# Mutating a nanobody against a Pseudomonas YecA family protein

The target is a YecA family protein from Pseudomonas.

Target sequence: MSNPITDQELDELGELLFKYGNDDAILDVSELDGFVNALCSSPHLLLPSEWLPEVSGGKLPRFKSKAQAQRYTDLIIKFYNTVAIMLSEATDELNLFFEVRDTAQGEIVVLEEWCFGYMRGVRLGRWTELPAQLQKYLDAIALHGSEENFSVLDKMSLEEHQATVPLVVDAVHVLYLYQRQQRLG

Starting nanobody, numbered sequentially: EVQLVESGGGLVRAGGSLRLSCAASLRSDNTFIRIMGWFRQDPGKEREFVAAIRWSNGFTSYPDSVKGRFTISKDNARNAVYLQMNNLKPEDTAVYYCAVNLHPRSNRGDYDYWGQGTQVTVSS

In silico complex, binder last:
């Protein structure tokens, strides 16, 4: 079992994602976390060679050195492995990397990057139709993570946004367990 | 509606420095800056990316053409970004535009709002 990613490595990863990003790339740890959670919850588990290109937007970044290219790749894979282990050993508490903002009224959670990443992983993983009773869980993530819902989100109050946080958290666990069962069965 | 107010442009000799400022007036308490950036454009040419800063963590990005000479920074309290431009060259002459990407987004990957632009002219 490899060592889990550290806070210092997460900061480094976030910096590299933004530094070597482009319009089509995953630019932050929150979007990467959503993406990887969806990959780990896919009907078929993809190999790193199949999903790593999506992280860089389908283009090879112009790395400043071979060492930087290796570090970028190594941290992304280490992050993936950390998430995979968390989900496989899952209890009632998942460690999800949502963006958090401090406001005059307190901390708020920003779900859009995370959910956008998740839906990106759903598309790459070529998810098939879910049973009707499970579709509502994917819909909770898609609300924040799909372009067709941007106008809906724009009309929601801050309180309405925050009320959806536990729904997204619940959906991650439910969808992972269902898909893992399908793969094993 | 978000309003972007740019300032700090002007005329400077080659080798000189300028500092651009851009402040965002957000429309509501459920709107948050995700990324702010600077672009530049000469008449008749394509717009060029200059600098960006991610609001949540302060990480920055620059093209090779300005790395080491330009620095973007932010002020959370003012919802403002600054572009410090050092060792300016005649090639840096352009209209500089401030841009912002917001939560909730209006589109995937593109900036939602743009400023009116501020002229930077670098004389030889």

All structures and outcomes here are computed predictions, and none rests on a binding measurement.

## 1. R54G

Is R54G predicted to strengthen the binder's hold on the target? Yes, greatly, and this variant becomes the parent.

In CDR2, Arg54 lies against target Phe18 and forms salt bridges with Asp28 and Glu99. Glycine only grazes Phe18, but binder Ser56 gains a hydrogen bond to target Arg101. Arginine's bulk may cost more here than its charge pairing repays.

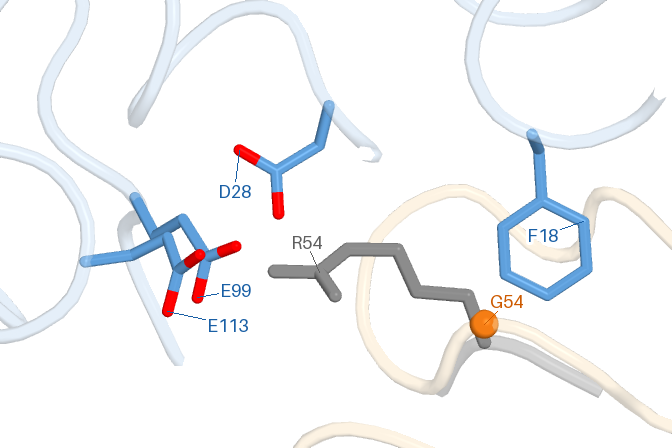
R54G, with the old side chain gray, the new residue orange, and target Phe18, Asp28, Glu99 and Glu113 blue. Here and below, any dashes link polar atoms that lie close in one sampled model; some don't hold up in repeat predictions, and the text doesn't count them.

## 2. R34D+S61G

Does R34D+S61G weaken or strengthen the modelled grip? It weakens it sharply, so the parent stays.

CDR1's Arg34 pairs with target Glu113, whereas aspartate puts negative charge beside both Glu113 and Asp28. In CDR2, Gly61 loses most of serine's contact with target Phe18. Repulsion is a plausible cause, though the two mutations are not separated.

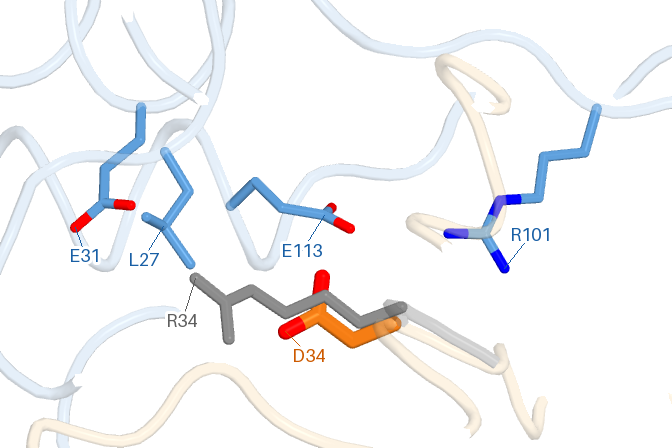
R34D beside target Leu27, Glu31, Arg101 and Glu113.

## 3. I35F

Would one expect I35F to bind less well than the parent? Yes, much weaker binding is expected, and the variant is dropped.

This CDR1 side chain keeps its contact with target Phe18 and now reaches Leu27. However, binder His103 loses target Glu99 and Val110, and binder Arg105 loses its salt bridge to Glu113. In this parent, the larger ring may unsettle CDR3.

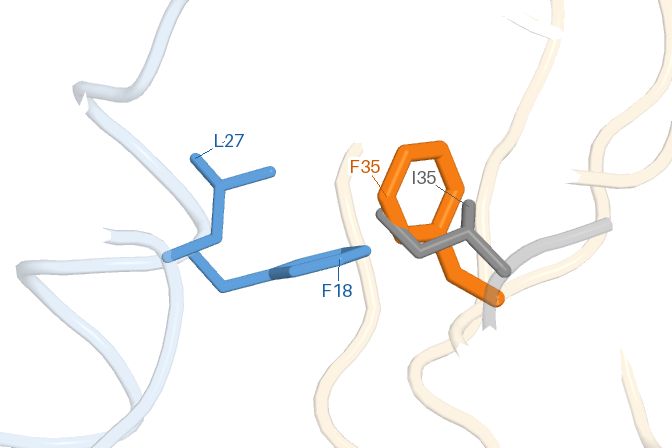
I35F with target Phe18 and Leu27.

## 4. F59R+N107D

Can F59R+N107D be regarded as beneficial for predicted binding? No, it is detrimental and is not kept.

CDR2's Phe59 rests on the target helix at Asp11, Gly14, Glu15 and Phe18. Arginine retains much of that packing and adds salt bridges to Asp11 and Glu15. In CDR3, Asp107 gives up asparagine's faint contact with target Phe116 and Glu147. Binder His103 and Arg105 also lose contacts, which may outweigh the new charge pairs.

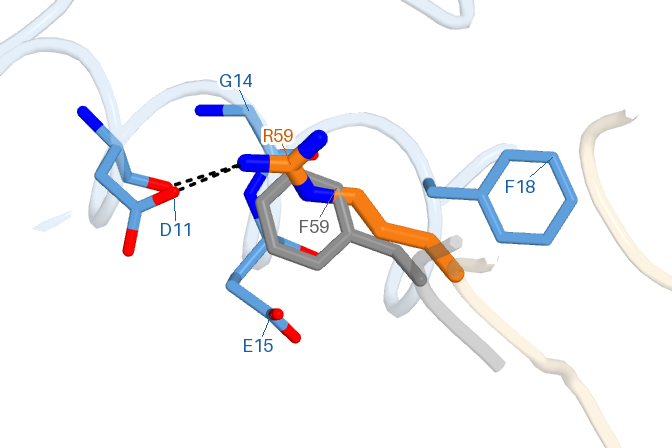
F59R against target Asp11, Gly14, Glu15 and Phe18.

## 5. I35F+G54K

Does I35F+G54K strengthen the computed hold on the target? Yes, and both mutations pass into the new parent.

Binder Phe35 again spans target Phe18 and Leu27. Where glycine offers almost nothing, Lys54 leans on Phe18 and forms salt bridges with target Asp28 and Glu113. Since I35F alone does badly, lysine makes the difference in this background. Its slimmer tip may fit this acidic patch better than arginine's.

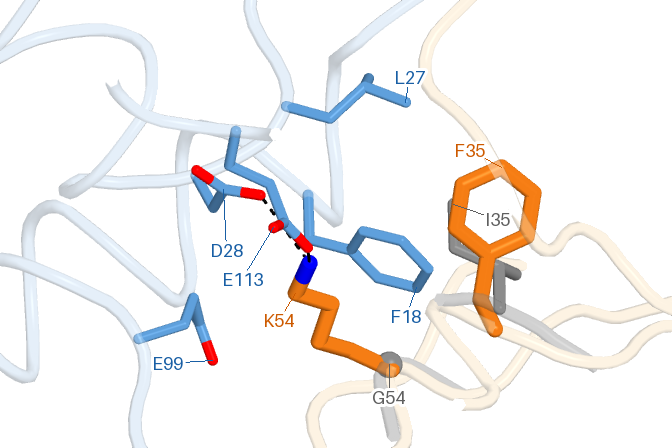
I35F+G54K among target Phe18, Leu27, Asp28, Glu99 and Glu113.

## 6. G109E

Does G109E loosen or tighten the predicted grip? It loosens it, and the parent is retained.

Glycine and glutamate at this CDR3 position both merely brush target Asp23. Elsewhere, binder Ser61 and Ser106 lose hydrogen bonds to target Lys19 and Glu147, respectively. An acid near Asp23, or the loss of glycine's flexibility, could be responsible.

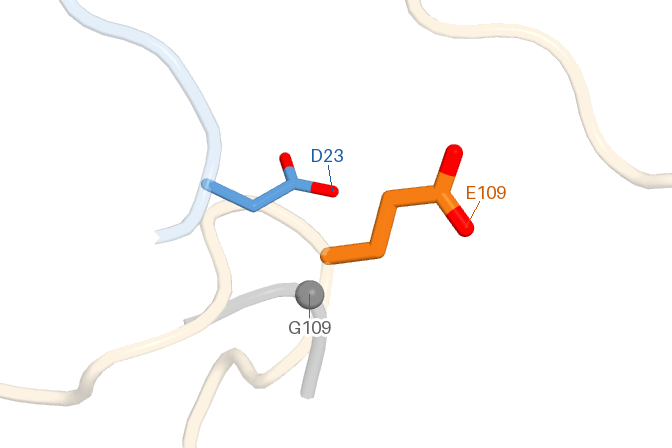
G109E near target Asp23.

## 7. N30R

Would one anticipate weaker binding from N30R than from the parent? No, comparable binding is predicted, and Asn30 stays.

In CDR1, Asn30 hydrogen-bonds to the backbone of target Met156. Arginine instead pairs with target Glu112 and contacts Leu158 and His161, while binder His103 loses its packing against Glu112. The gains and losses appear to cancel.

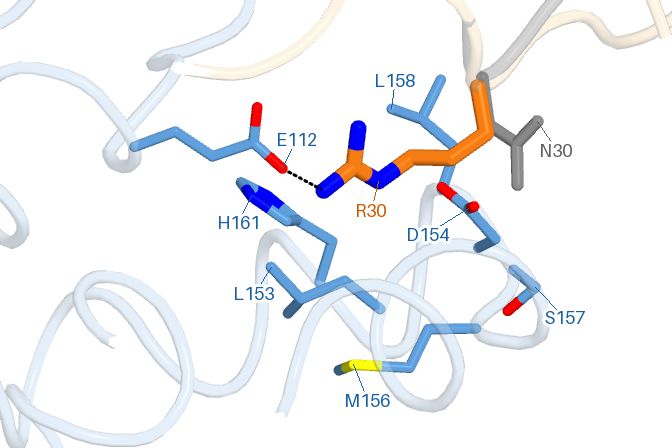
N30R with nearby target residues, including Glu112, Met156, Leu158 and His161.

## 8. K54R+G109E

Is K54R+G109E beneficial for modelled engagement of the target? No, it is highly detrimental and is set aside.

Binder Arg54 keeps lysine's partners and adds target Glu99, but binder Arg34 loses its salt bridge to Asp28. Glu109 now presses against the like-charged target Asp23. The drop exceeds that of G109E alone, suggesting that arginine adds a penalty despite its extra pairing.

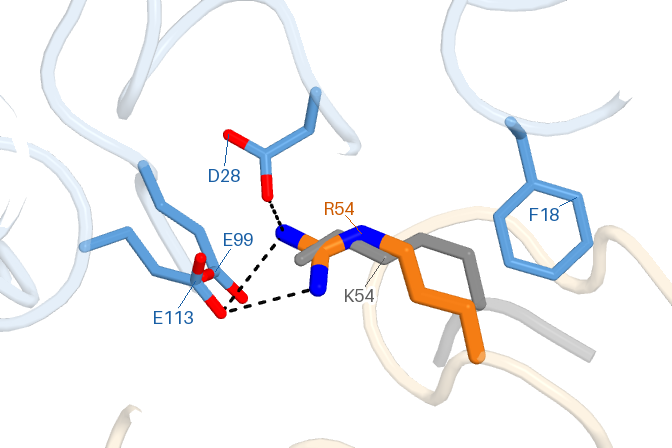
K54R among target Phe18, Asp28, Glu99 and Glu113.

## 9. R108S+G109E

Is R108S+G109E expected to strengthen the binder's hold? No, predicted binding gets far weaker, leaving the parent in place.

CDR3's Arg108 lies against target Asp23. Serine hardly reaches that residue, and Glu109 finds no lasting partner. Binder Phe32 and Arg34 also lose contacts. Shortening residue 108 seems to compound the cost of G109E.

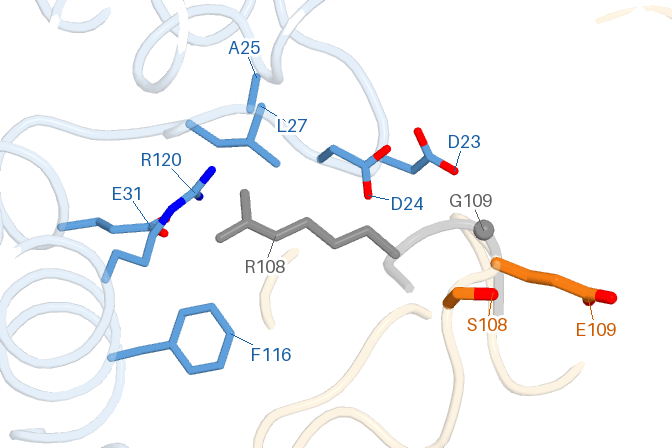
R108S+G109E near target residues including Asp23, Leu27, Glu31 and Arg120.

## 10. F35Y+R108G

Does F35Y+R108G weaken or strengthen the computed grip? It weakens it, so neither mutation is kept.

Binder Tyr35 covers target Phe18 and Leu27 just as phenylalanine does. Gly108 trades arginine's packing against target Asp23 for a hydrogen bond from its backbone to Asp24. These contacts do not reveal which mutation is at fault.

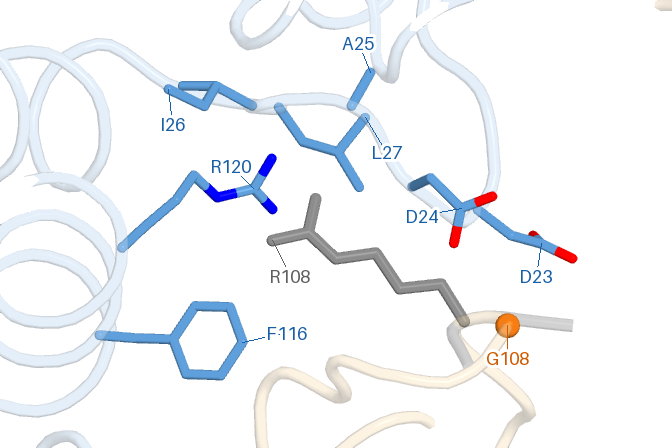
R108G near target residues including Asp23, Asp24 and Leu27.

## 11. R108L

Would one expect R108L to bind less well than the parent? Yes, far weaker binding is expected, and Arg108 remains.

Leucine contacts target Leu27 in place of Asp23. Meanwhile, binder Arg34 loses its salt bridge to target Asp28, and Ser61 its hydrogen bond to target Lys19. Together with the serine and glycine variants, this suggests that arginine suits the acidic loop around Asp23.

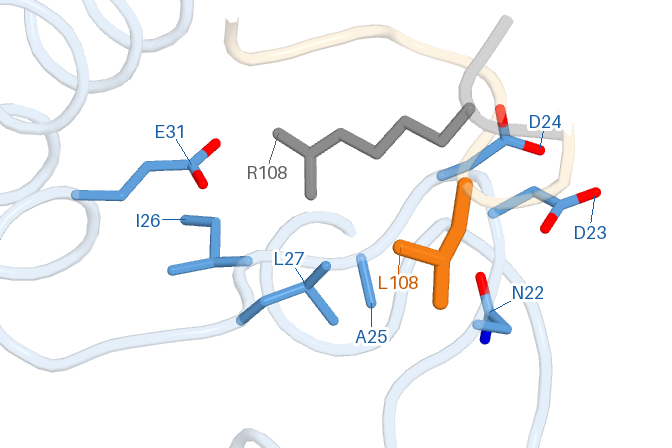
R108L beside target Asn22 through Leu27 and Glu31.

## 12. R34K+K54R

Can R34K+K54R be counted as helpful to predicted binding? No, it is very harmful, and the parent stands.

Binder Lys34 exchanges arginine's salt bridges with target Asp28 and Glu113 for pairing with Glu112, and sits near the target's positive Arg101. Arg54 keeps lysine's partners, but binder Ala52 and Ser56 lose a Phe18 contact and a Glu99 hydrogen bond, respectively. Both mutations preserve charge, so shape probably matters.

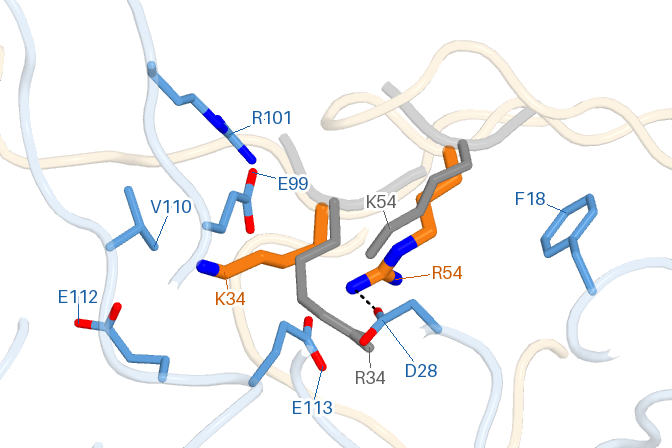
R34K+K54R among target residues including Asp28, Arg101, Glu112 and Glu113.

## 13. R34S+F59Y

Does R34S+F59Y strengthen the modelled hold on the target? No, it weakens it, and the variant is discarded.

Binder Ser34 has no stable target contact, forfeiting the salt bridges to Asp28 and Glu113. Tyr59 stays on the target helix but loses Asp11. The whole binder also shifts position, making the effects hard to apportion.

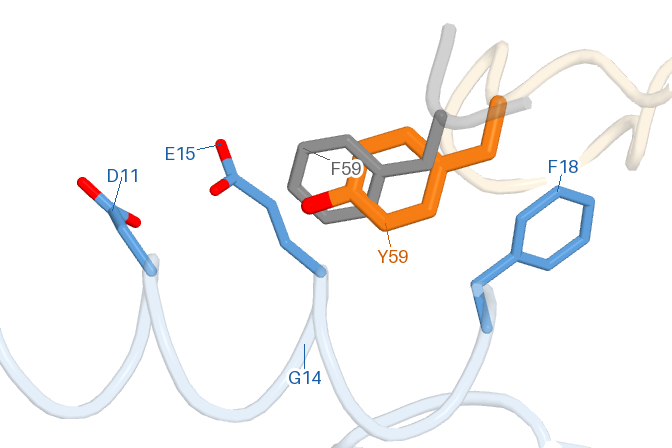
F59Y against target Asp11, Gly14, Glu15 and Phe18.

## 14. R34S

Does R34S alone loosen or tighten the predicted grip? It loosens it greatly, so Arg34 stays.

Short, neutral serine again fails to replace the salt bridges, and binder Phe32 loses its packing against target Arg101, Ile108 and Leu158. This isolates the importance of Arg34. It also suggests that F59Y softens the loss in the previous variant, albeit in a shifted pose.

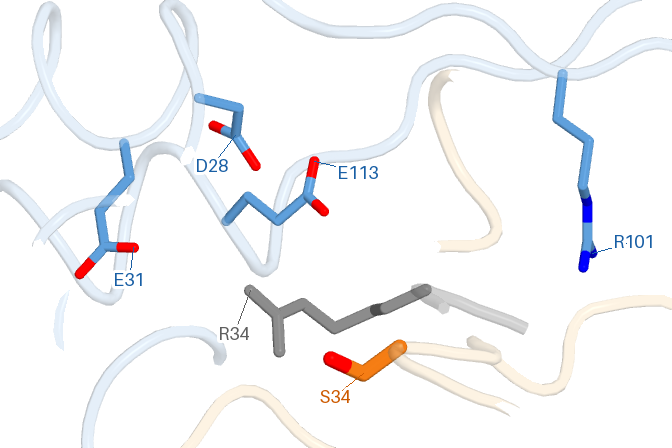
R34S near target Asp28, Glu31, Arg101 and Glu113.

## 15. N107L

Would one anticipate poorer binding from N107L than from the parent? No, better binding is predicted, and this variant becomes the parent.

CDR3's Asn107 only skims target Glu147. Leucine settles against target Phe18, Gly21 and Leu27, and its backbone hydrogen-bonds to Asp23. Binder Arg34 also swaps target Asp28 for Glu112. Covering the nonpolar patch is a likely source of the gain, and a role for which asparagine and aspartate are poorly suited.

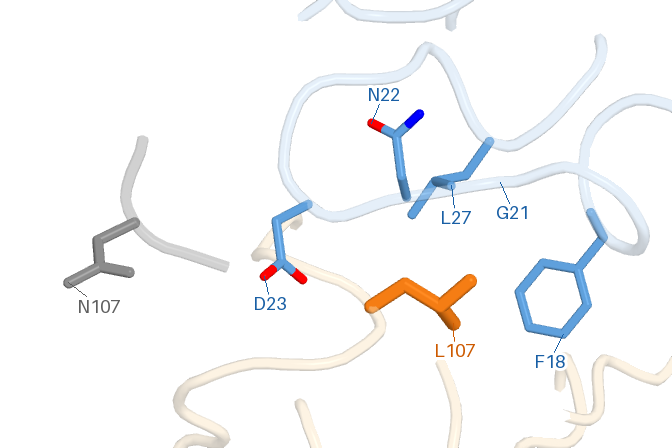
N107L, with the old binder overlaid on the new pose, beside target Phe18, Gly21, Asn22, Asp23 and Leu27.

## 16. K54W

Can K54W be regarded as beneficial for computed engagement? No, it is strongly detrimental, and Lys54 is retained.

Tryptophan contacts target Phe18 and Leu27 but gives up lysine's salt bridges to Asp28 and Glu113. Binder Phe35 loses those same nonpolar partners, and Ala52 loses Phe18. The large ring appears to displace packing that its neighbours already supply.

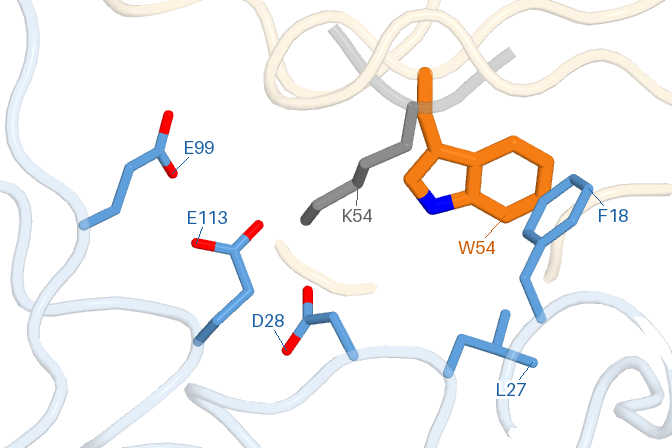
K54W among target Phe18, Leu27, Asp28, Glu99 and Glu113.

## What this target wants from a binder

The best design is variant 15, which differs from the start by I35F+R54K+N107L. It is predicted to bind far better than the starting nanobody, and its interface is modelled with confidence.

Final sequence: EVQLVESGGGLVRAGGSLRLSCAASLRSDNTFIRFMGWFRQDPGKEREFVAAIKWSNGFTSYPDSVKGRFTISKDNARNAVYLQMNNLKPEDTAVYYCAVNLHPRSLRGDYDYWGQGTQVTVSS

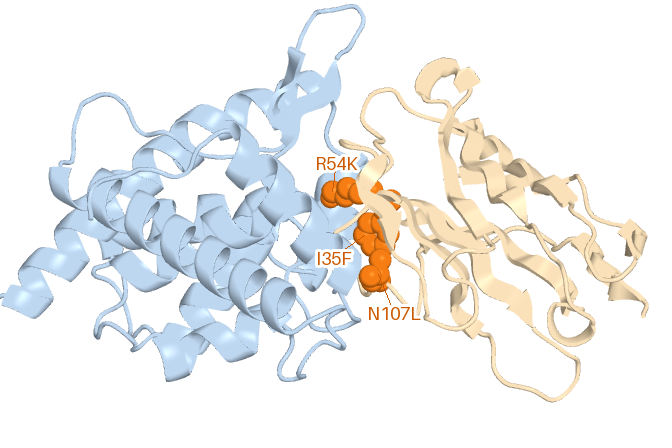
The final complex, with the target pale blue, the binder pale orange, and side chains that differ from the start as orange spheres.

The predictions favor nonpolar cover for target Phe18 and Leu27, supplied by binder Leu107 and by Phe35 when Lys54 accompanies it. Binder Phe59 extends that packing along the target helix, while Phe32 rests against target Ile108 and Leu158.

For the target's acidic residues, the predictions favor particular positive side chains on the binder: arginine at 34 for Glu112 and Glu113, and lysine at 54 for Asp28 and Glu113. Near target Asp23, they favor keeping binder Arg108 and Gly109.

They disfavor shortening binder residues 34 or 108, putting arginine or tryptophan at 54, and adding acids beside the target's own. An extra salt bridge or a larger ring does not guarantee better predicted binding, especially when it costs neighbouring residues their contacts.